User: The target is a ferritin-like domain-containing protein: MKVKSLLDLFIHDLSDVYSAEKQITRALPKLVRAASDESLKNAFQQHLEETQGQIERLDQVVESHDELRIMRMKCHALEGLVEEAQELIESTEAGPVRDAGLIGAAQKVEHYEIATYGTLVAMAKKLELNQAAELLAATLAEEKSTDEKLTDIAEKQ
The starting design is a 66-residue minibinder: SKAEAIIALAAKLYGENPEDIPLYFEVFKKRLRIRLGRDPDGPDPADSEYTAEDFFAWYEKYFAPQ

Modelled complex:
Amino acid sequence: MKVKSLLDLFIHDLSDVYSAEKQITRALPKLVRAASDESLKNAFQQHLEETQGQIERLDQVVESHDELRIMRMKCHALEGLVEEAQELIESTEAGPVRDAGLIGAAQKVEHYEIATYGTLVAMAKKLELNQAAELLAATLAEEKSTDEKLTDIAEKQ
Amino acid sequence: SKAEAIIALAAKLYGENPEDIPLYFEVFKKRLRIRLGRDPDGPDPADSEYTAEDFFAWYEKYFAPQ
């Protein structure tokens, strides 16, 4: 797709994050199994449930505005982050060192999402897509909350 | 049980990561409770409130590779 307008960019970035969310849902069960600390396992499991709701919320964004669609694409940034998390698991034994690595890998994903949803909210407001802005802001708040939870877990280890 | 039969069949159909299927099924049940207007952490839905097809369609939409 040739991106010529802010709306084109919004559709592109919306489609990109849709791919990212689906990749995250496939990666999170592996993180749950790989983690040793129960608080960390629970955080990953809770985030899997939240991510499913976030994908449903992206569907609601598209349903709320005739101008919007989700294009089929692959988020390459997320693919790389998932690959790094897999390499971390393969190079560590279960325990506190792996858990520290998993927290770092997960926080990189959260910061990618915070950046992405932050720009999506700003674009939605500029485009006067009010329902989209509200829905995307809810997801942005959830990603910030998850990042804070991961920092708290890391500081207690 | 119906849950065990669905998980076993899904593991055969989507065998790439069969140990993940129970985790996905828990997520499916939570989303179903929410759609029914219930406590997300409440009791499991009754067997009559979903089908194997409901879970498979949901799983293919959100978790199957594209």
Where do they meet?

Reply: Binder helices 2 and 3 cover a mostly helical site. The target offers basic K22, R26, K30 and R33, acidic E49, E56 and D59, nonpolar P29, L48 and I55, and polar T25, Q45 and Q52. All structures and outcomes here are model predictions, plausible but untested by experiment.

User: What does Y to W at position 62 of the binder do?

Reply: Y62, in helix 3, lies against target Q52, I55 and E56, and its backbone hydrogen-bonds to T25. The swap comes out level. Tryptophan bonds to target Q52 but gives up T25 and E56, perhaps an even trade. The parent sequence, meaning the best so far, stays.

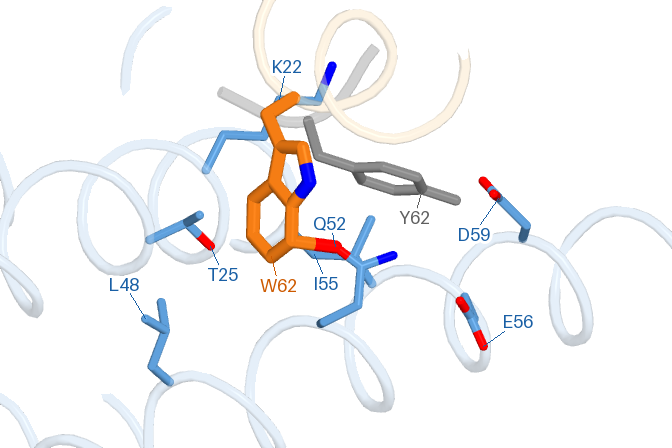
Y to W at position 62 near target Q52 and I55, with the old side chain gray, the new orange and target residues blue. Only one of the repeated predictions is pictured each time, with dashes for its possible hydrogen bonds; the text goes by what most predictions agree on, which may be fewer bonds.

User: And V to R at position 27?

Reply: V27, in helix 2, nestles among target L48, E49 and Q52. Arginine is inferior by the score. The model cannot place this variant reliably, but a long, charged side chain probably fits that snug spot poorly.

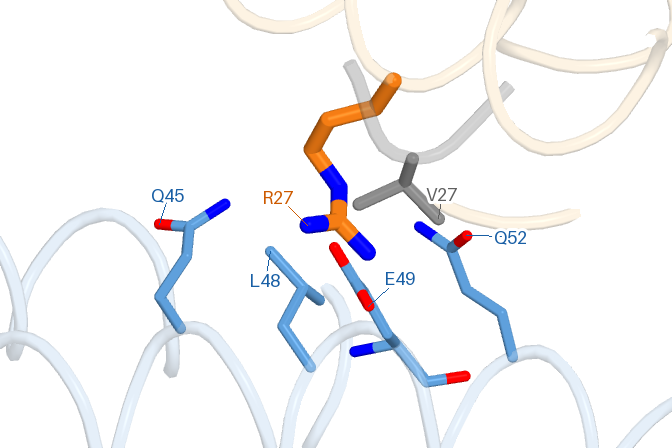
V to R at position 27, with target L48, E49 and Q52.

User: What about Y to E at position 62?

Reply: This removes the ring lying on target Q52, I55 and E56, and the prediction is essentially unchanged. Glutamate forms a salt bridge with target K22 and a hydrogen bond to Q52, which may offset the lost packing.

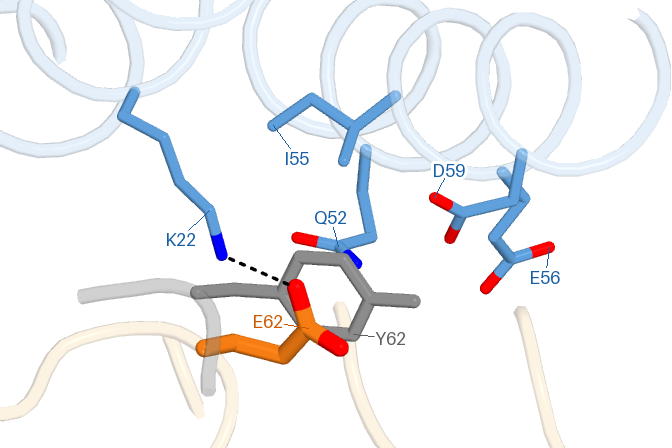
Y to E at position 62, with target K22 and Q52.

User: Q to V at position 66?

Reply: Q66, at the binder's tip, only grazes target K22 and R72. The swap makes no real difference. Valine rests on target R72, apparently adding little.

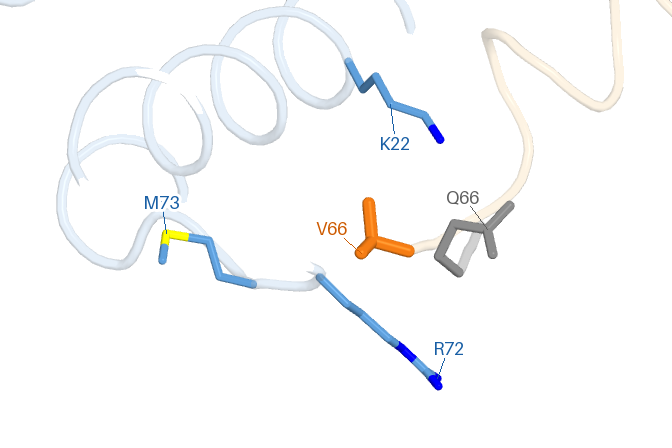
Q to V at position 66, with target K22 and R72.

User: D to W at position 20?

Reply: D20, in helix 2, touches target P29 and pairs with R33. Tryptophan is expected to hurt. No dependable pose emerges, though trading an acid for a bulky ring beside basic residues is a plausible cause.

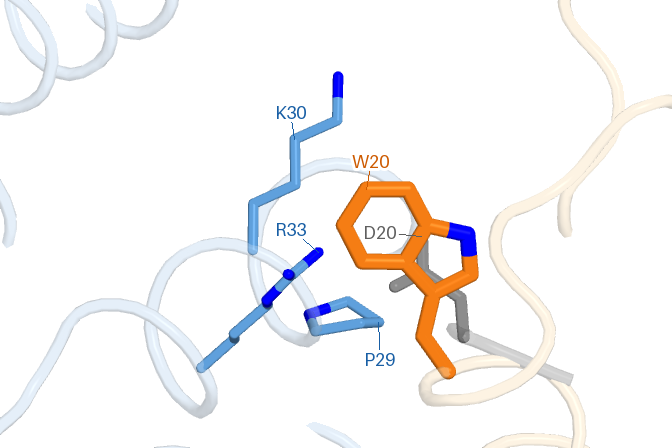
D to W at position 20, with target P29, K30 and R33.

User: Y to Q at position 62?

Reply: The tyrosine again starts on target Q52, I55 and E56, and the result is another tie. Glutamine holds only Q52, while binder F63 picks up target R26. The ring seems dispensable in this parent sequence, which is still the starting design.

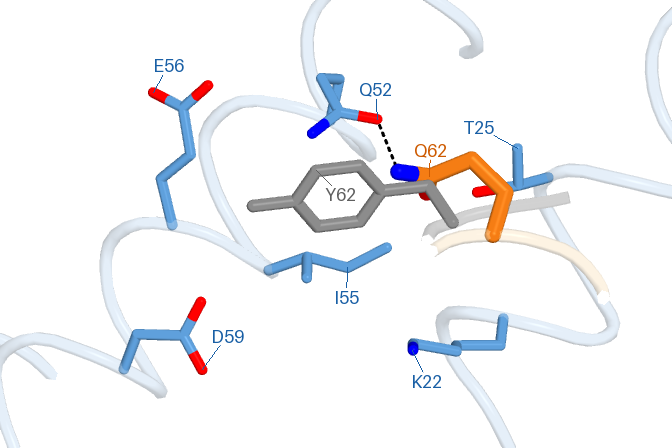
Y to Q at position 62, with target Q52, I55 and E56.

User: How does R to S at position 31 fare?

Reply: R31, in helix 2, leans on target Q52 and forms a salt bridge with E56. Serine comes out ahead in the prediction and joins the parent sequence. It hardly reaches either residue, but binder L23 gains target Q45, and binder Y24 gains target L48. Removing the long side chain may let the helix settle better, outweighing the salt bridge.

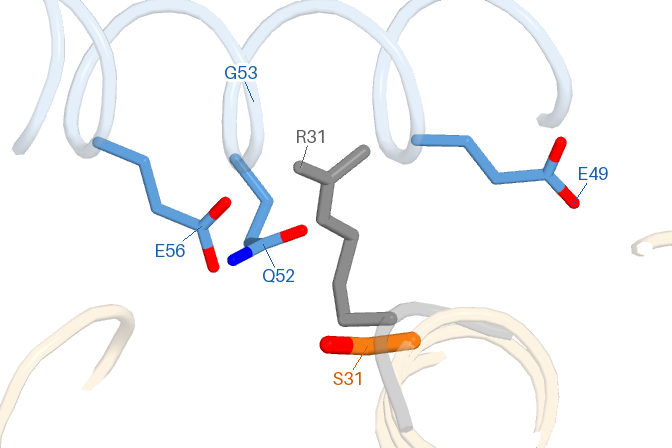
R to S at position 31, with target Q52 and E56.

User: F to T at position 63?

Reply: F63, in helix 3, now contacts target T25, L48 and Q52, and its backbone bonds to R26. Threonine is far superior by the score and is carried forward. It touches only target R26, but binder E16, S31 and A64 gain polar links to target K30, Q52 and K22, respectively. Some other contacts vanish, so the benefit may come from a reseating of the whole interface.

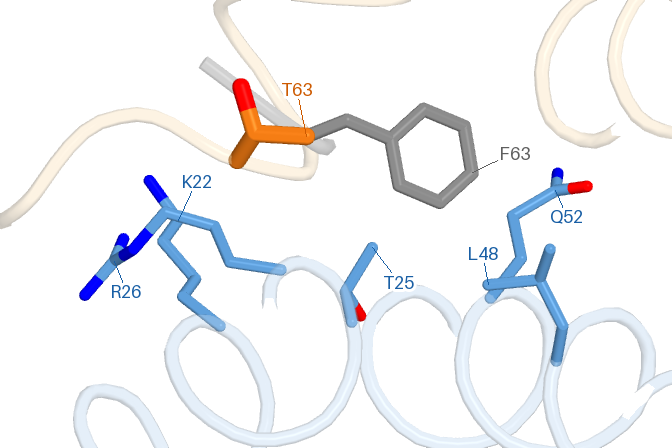
F to T at position 63, with target T25, R26, L48 and Q52.

User: W to F at position 58?

Reply: W58, in helix 3, sits against target Q52. Phenylalanine comes out far behind. It keeps that contact, so the cause is unclear locally. Elsewhere, binder E16, N17 and Y24 lose their links to target K30, R33 and R26, suggesting that the larger ring supports this particular pose.

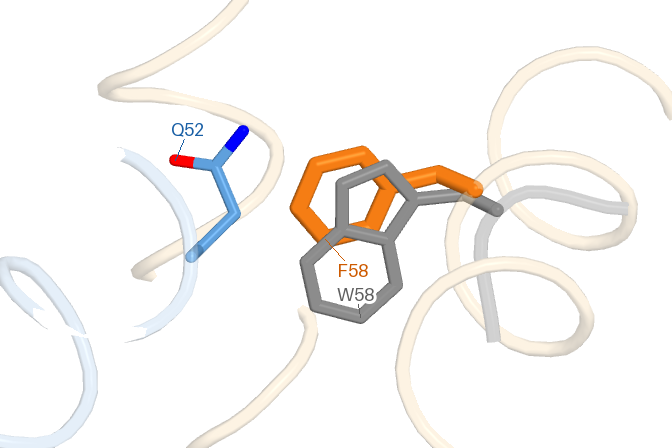
W to F at position 58, with target Q52.

User: What about a round combining L to R at position 13, N to L at position 17, S to Q at position 31 and T to F at position 63?

Reply: L13 has no lasting target contact, while N17, S31 and T63 meet target R33, Q52 and R26, respectively. The set is expected to hurt badly. L17 nearly lets go of target R33, Q31 still bonds to Q52, and F63 regains its former contacts. Undoing the threonine may contribute, but no swap is isolated.

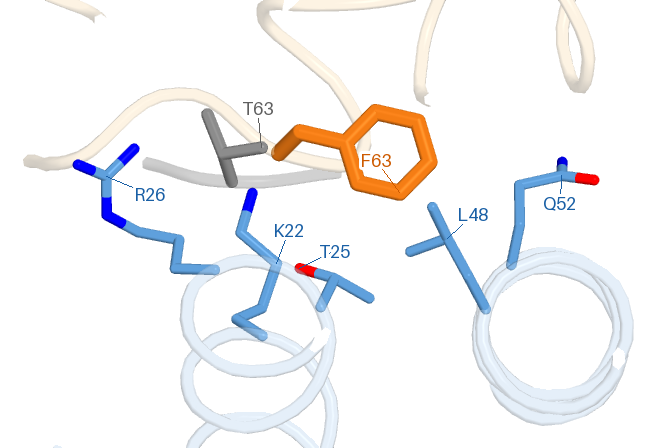
T to F at position 63, with target T25, R26, L48 and Q52.

User: And K to D at position 12, P to E at position 22, T to F at position 63 and Q to V at position 66?

Reply: K12 and P22 make no steady contact. T63 touches target R26, and Q66 now reaches target Y18, K22 and R72. This variant falls behind. F63 returns to target T25 and Q52, while V66 merely rests on R72. Lost hydrogen bonds from binder positions 24, 31 and 66 could explain the drop.

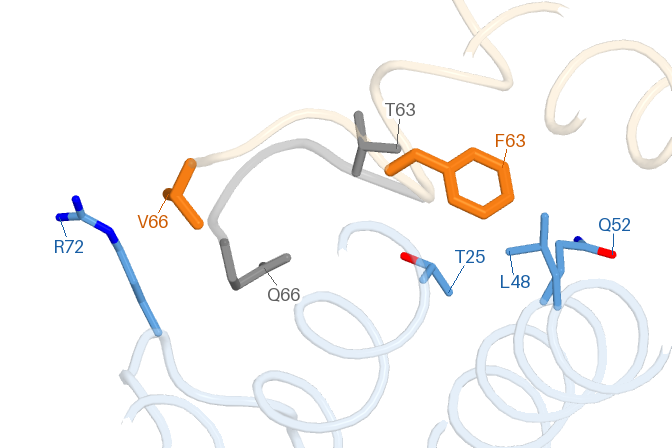
Q to V at position 66 and T to F at position 63 near target T25, Q52 and R72, with the old binder overlaid on the new pose.

User: L to V at position 23?

Reply: L23, in helix 2, spans target P29, V32 and Q45. By the score, valine is far inferior. It reaches only P29, probably because it is too short to cover the patch and has no polar group to compensate.

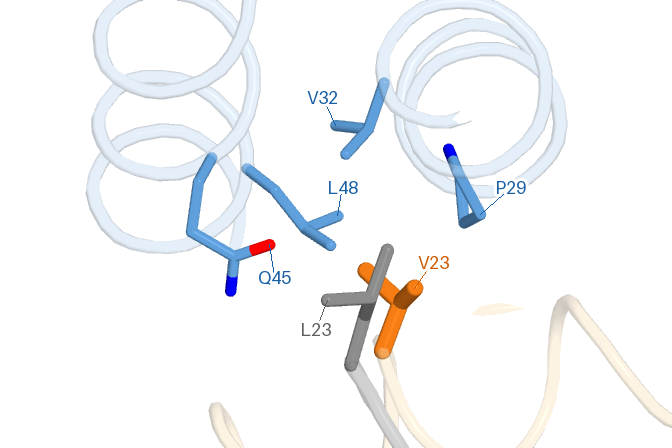
L to V at position 23, with target P29, V32 and Q45.

User: What of D to E at position 20, L to M at position 23, V to I at position 27 and E to N at position 60?

Reply: D20 meets target P29 and R33, L23 covers P29, V32 and Q45, V27 contacts L48, E49 and Q52, and E60 skims K22. Together the swaps come out far behind. E20 adds a salt bridge to target K30, M23 trades Q45 for R33, and the other two keep similar contacts. That hardly explains the loss, though extra bulk along helix 2 might.

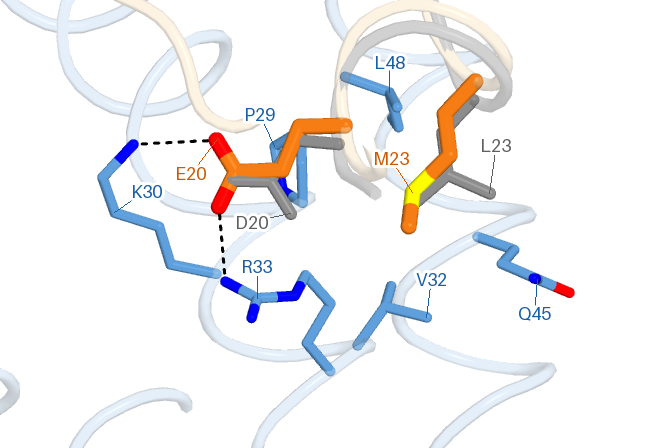
L to M at position 23 and D to E at position 20, with target P29, K30, V32 and R33.

User: Y to M at position 24, W to S at position 58, E to R at position 60 and A to D at position 64?

Reply: Y24 bonds to the target backbone at T25 and R26 and lies on T25, P29 and L48. W58 touches target Q52, E60 skims K22, and the backbone of A64 bonds to K22. The combination is expected to hurt. M24 keeps the packing without the hydrogen bonds, S58 and R60 make no stable contact, and D64 retains its bond. Losing either aromatic residue could be responsible.

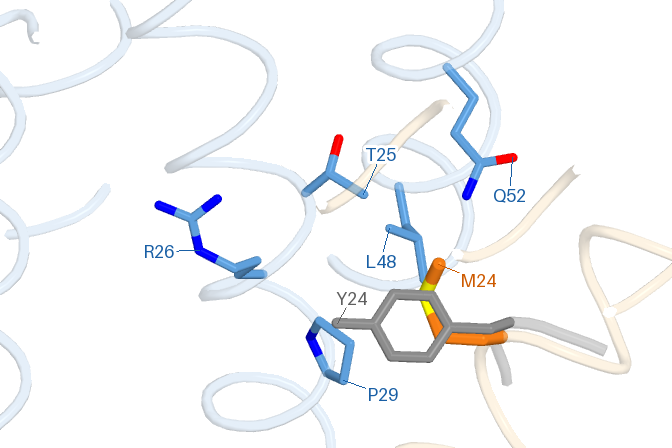
Y to M at position 24, with target T25, R26, P29 and L48.

User: L to S at position 23, Y to W at position 24, W to F at position 58 and T to F at position 63?

Reply: L23 covers target P29, V32 and Q45, and Y24 engages T25, R26, P29 and L48. W58 and T63 touch target Q52 and R26. This round comes out ahead, and all four swaps enter the parent sequence.

S23 hydrogen-bonds to target Q45 through both side chain and backbone. W24 spreads over target R26, P29 and L48 and bonds to the T25 backbone. F58 keeps target Q52, and F63 meets T25 and R26. Each phenylalanine is far inferior in an earlier single-swap comparison, so context evidently matters. Perhaps small serine and broad tryptophan seat the helix differently, but the credit belongs to the set.

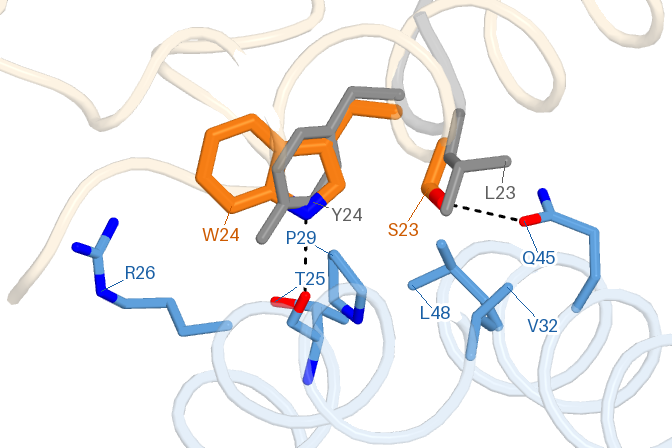
Y to W at position 24 and L to S at position 23, with target T25, P29, Q45 and L48.

User: P to W at position 65?

Reply: P65, in the binder's tail, rests on target R26. Tryptophan lands far behind in the prediction. It adds target Q23, while binder K30 loses its packing against target E49. Proline's rigidity may matter more than added surface.

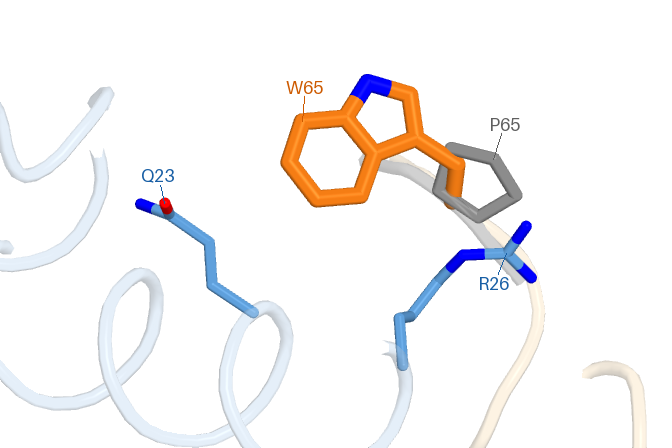
P to W at position 65, with target Q23 and R26.

User: V to K at position 27?

Reply: V27 still sits among target L48, E49 and Q52. Lysine is expected to hurt greatly, and its placement is uncertain. As with arginine, a long cation seems unwelcome despite the nearby acid.

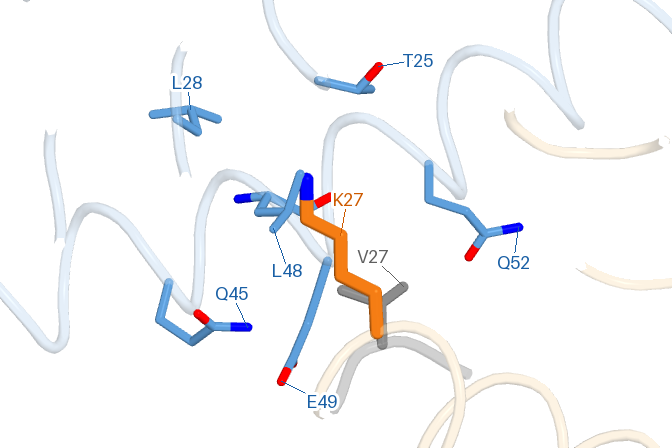
V to K at position 27 near target L48, E49 and Q52, with the variant overlaid on the earlier pose.

User: What does Q to V at position 66 do in this parent sequence?

Reply: Q66 now lies against target S19 and K22. Here valine is far inferior by the score, with no trustworthy pose. The same swap is neutral in the starting design, possibly because glutamine is scarcely engaged there.

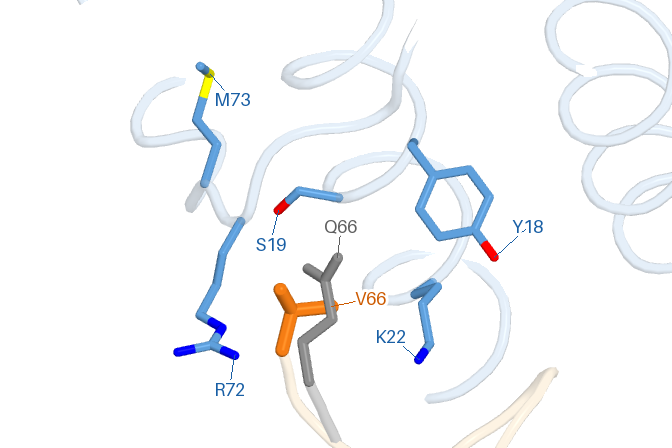
Q to V at position 66, with target S19, K22 and R72.

User: D to E at position 20, S to E at position 23, Y to E at position 62 and F to Y at position 63?

Reply: D20 pairs with target K30 and R33, S23 bonds to Q45, Y62 covers Q52, I55 and E56, and F63 meets T25 and R26. The variant comes out far behind, and its contacts cannot be assigned reliably. Crowding at position 23 or repulsion near target E56 is conceivable, although E62 alone is tolerated in the starting design.

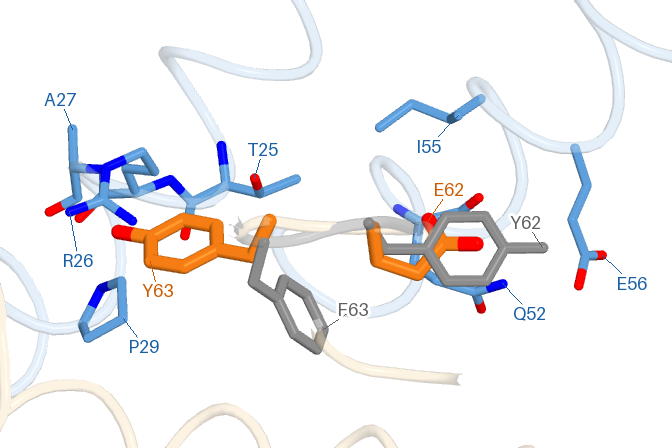
Y to E at position 62 and F to Y at position 63 near target T25, R26, Q52 and E56, with the variant overlaid on the earlier pose.

User: Which design is best overall?

Reply: It is the current parent sequence: SKAEAIIALAAKLYGENPEDIPSWFEVFKKSLRIRLGRDPDGPDPADSEYTAEDFFAFYEKYFAPQ
It carries S23, W24, S31 and F58, with position 63 back to phenylalanine. It is far ahead of the start in the prediction, and its interface is modelled with confidence.

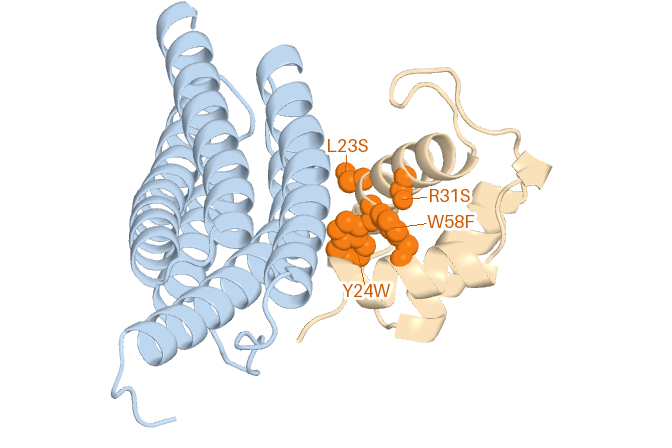
The final complex, with the target pale blue, the binder pale orange and side chains that differ from the start as orange spheres.

User: What does this target want from a binder?

Reply: On helix 2, the predictions favor acidic E19 and D20 facing target R33, compact, nonpolar V27 against target L48, and a small residue at position 31. They also favor aromatic W24 over target P29 and L48, combined with S23 bonding to target Q45. Binder K30 and K61 pair with target E49 and D59, though neither is varied.

On helix 3, the best design has rings at positions 58, 62 and 63 along target Q52 and T25. Position 62 is tolerant in the starting design, while the preferred residues at 58 and 63 depend on the rest of the binder. In the tail, the predictions favor keeping P65 and Q66. They disfavor long cations at 27, tryptophan at 20 or 65, and valine at 23 or in place of an engaged Q66.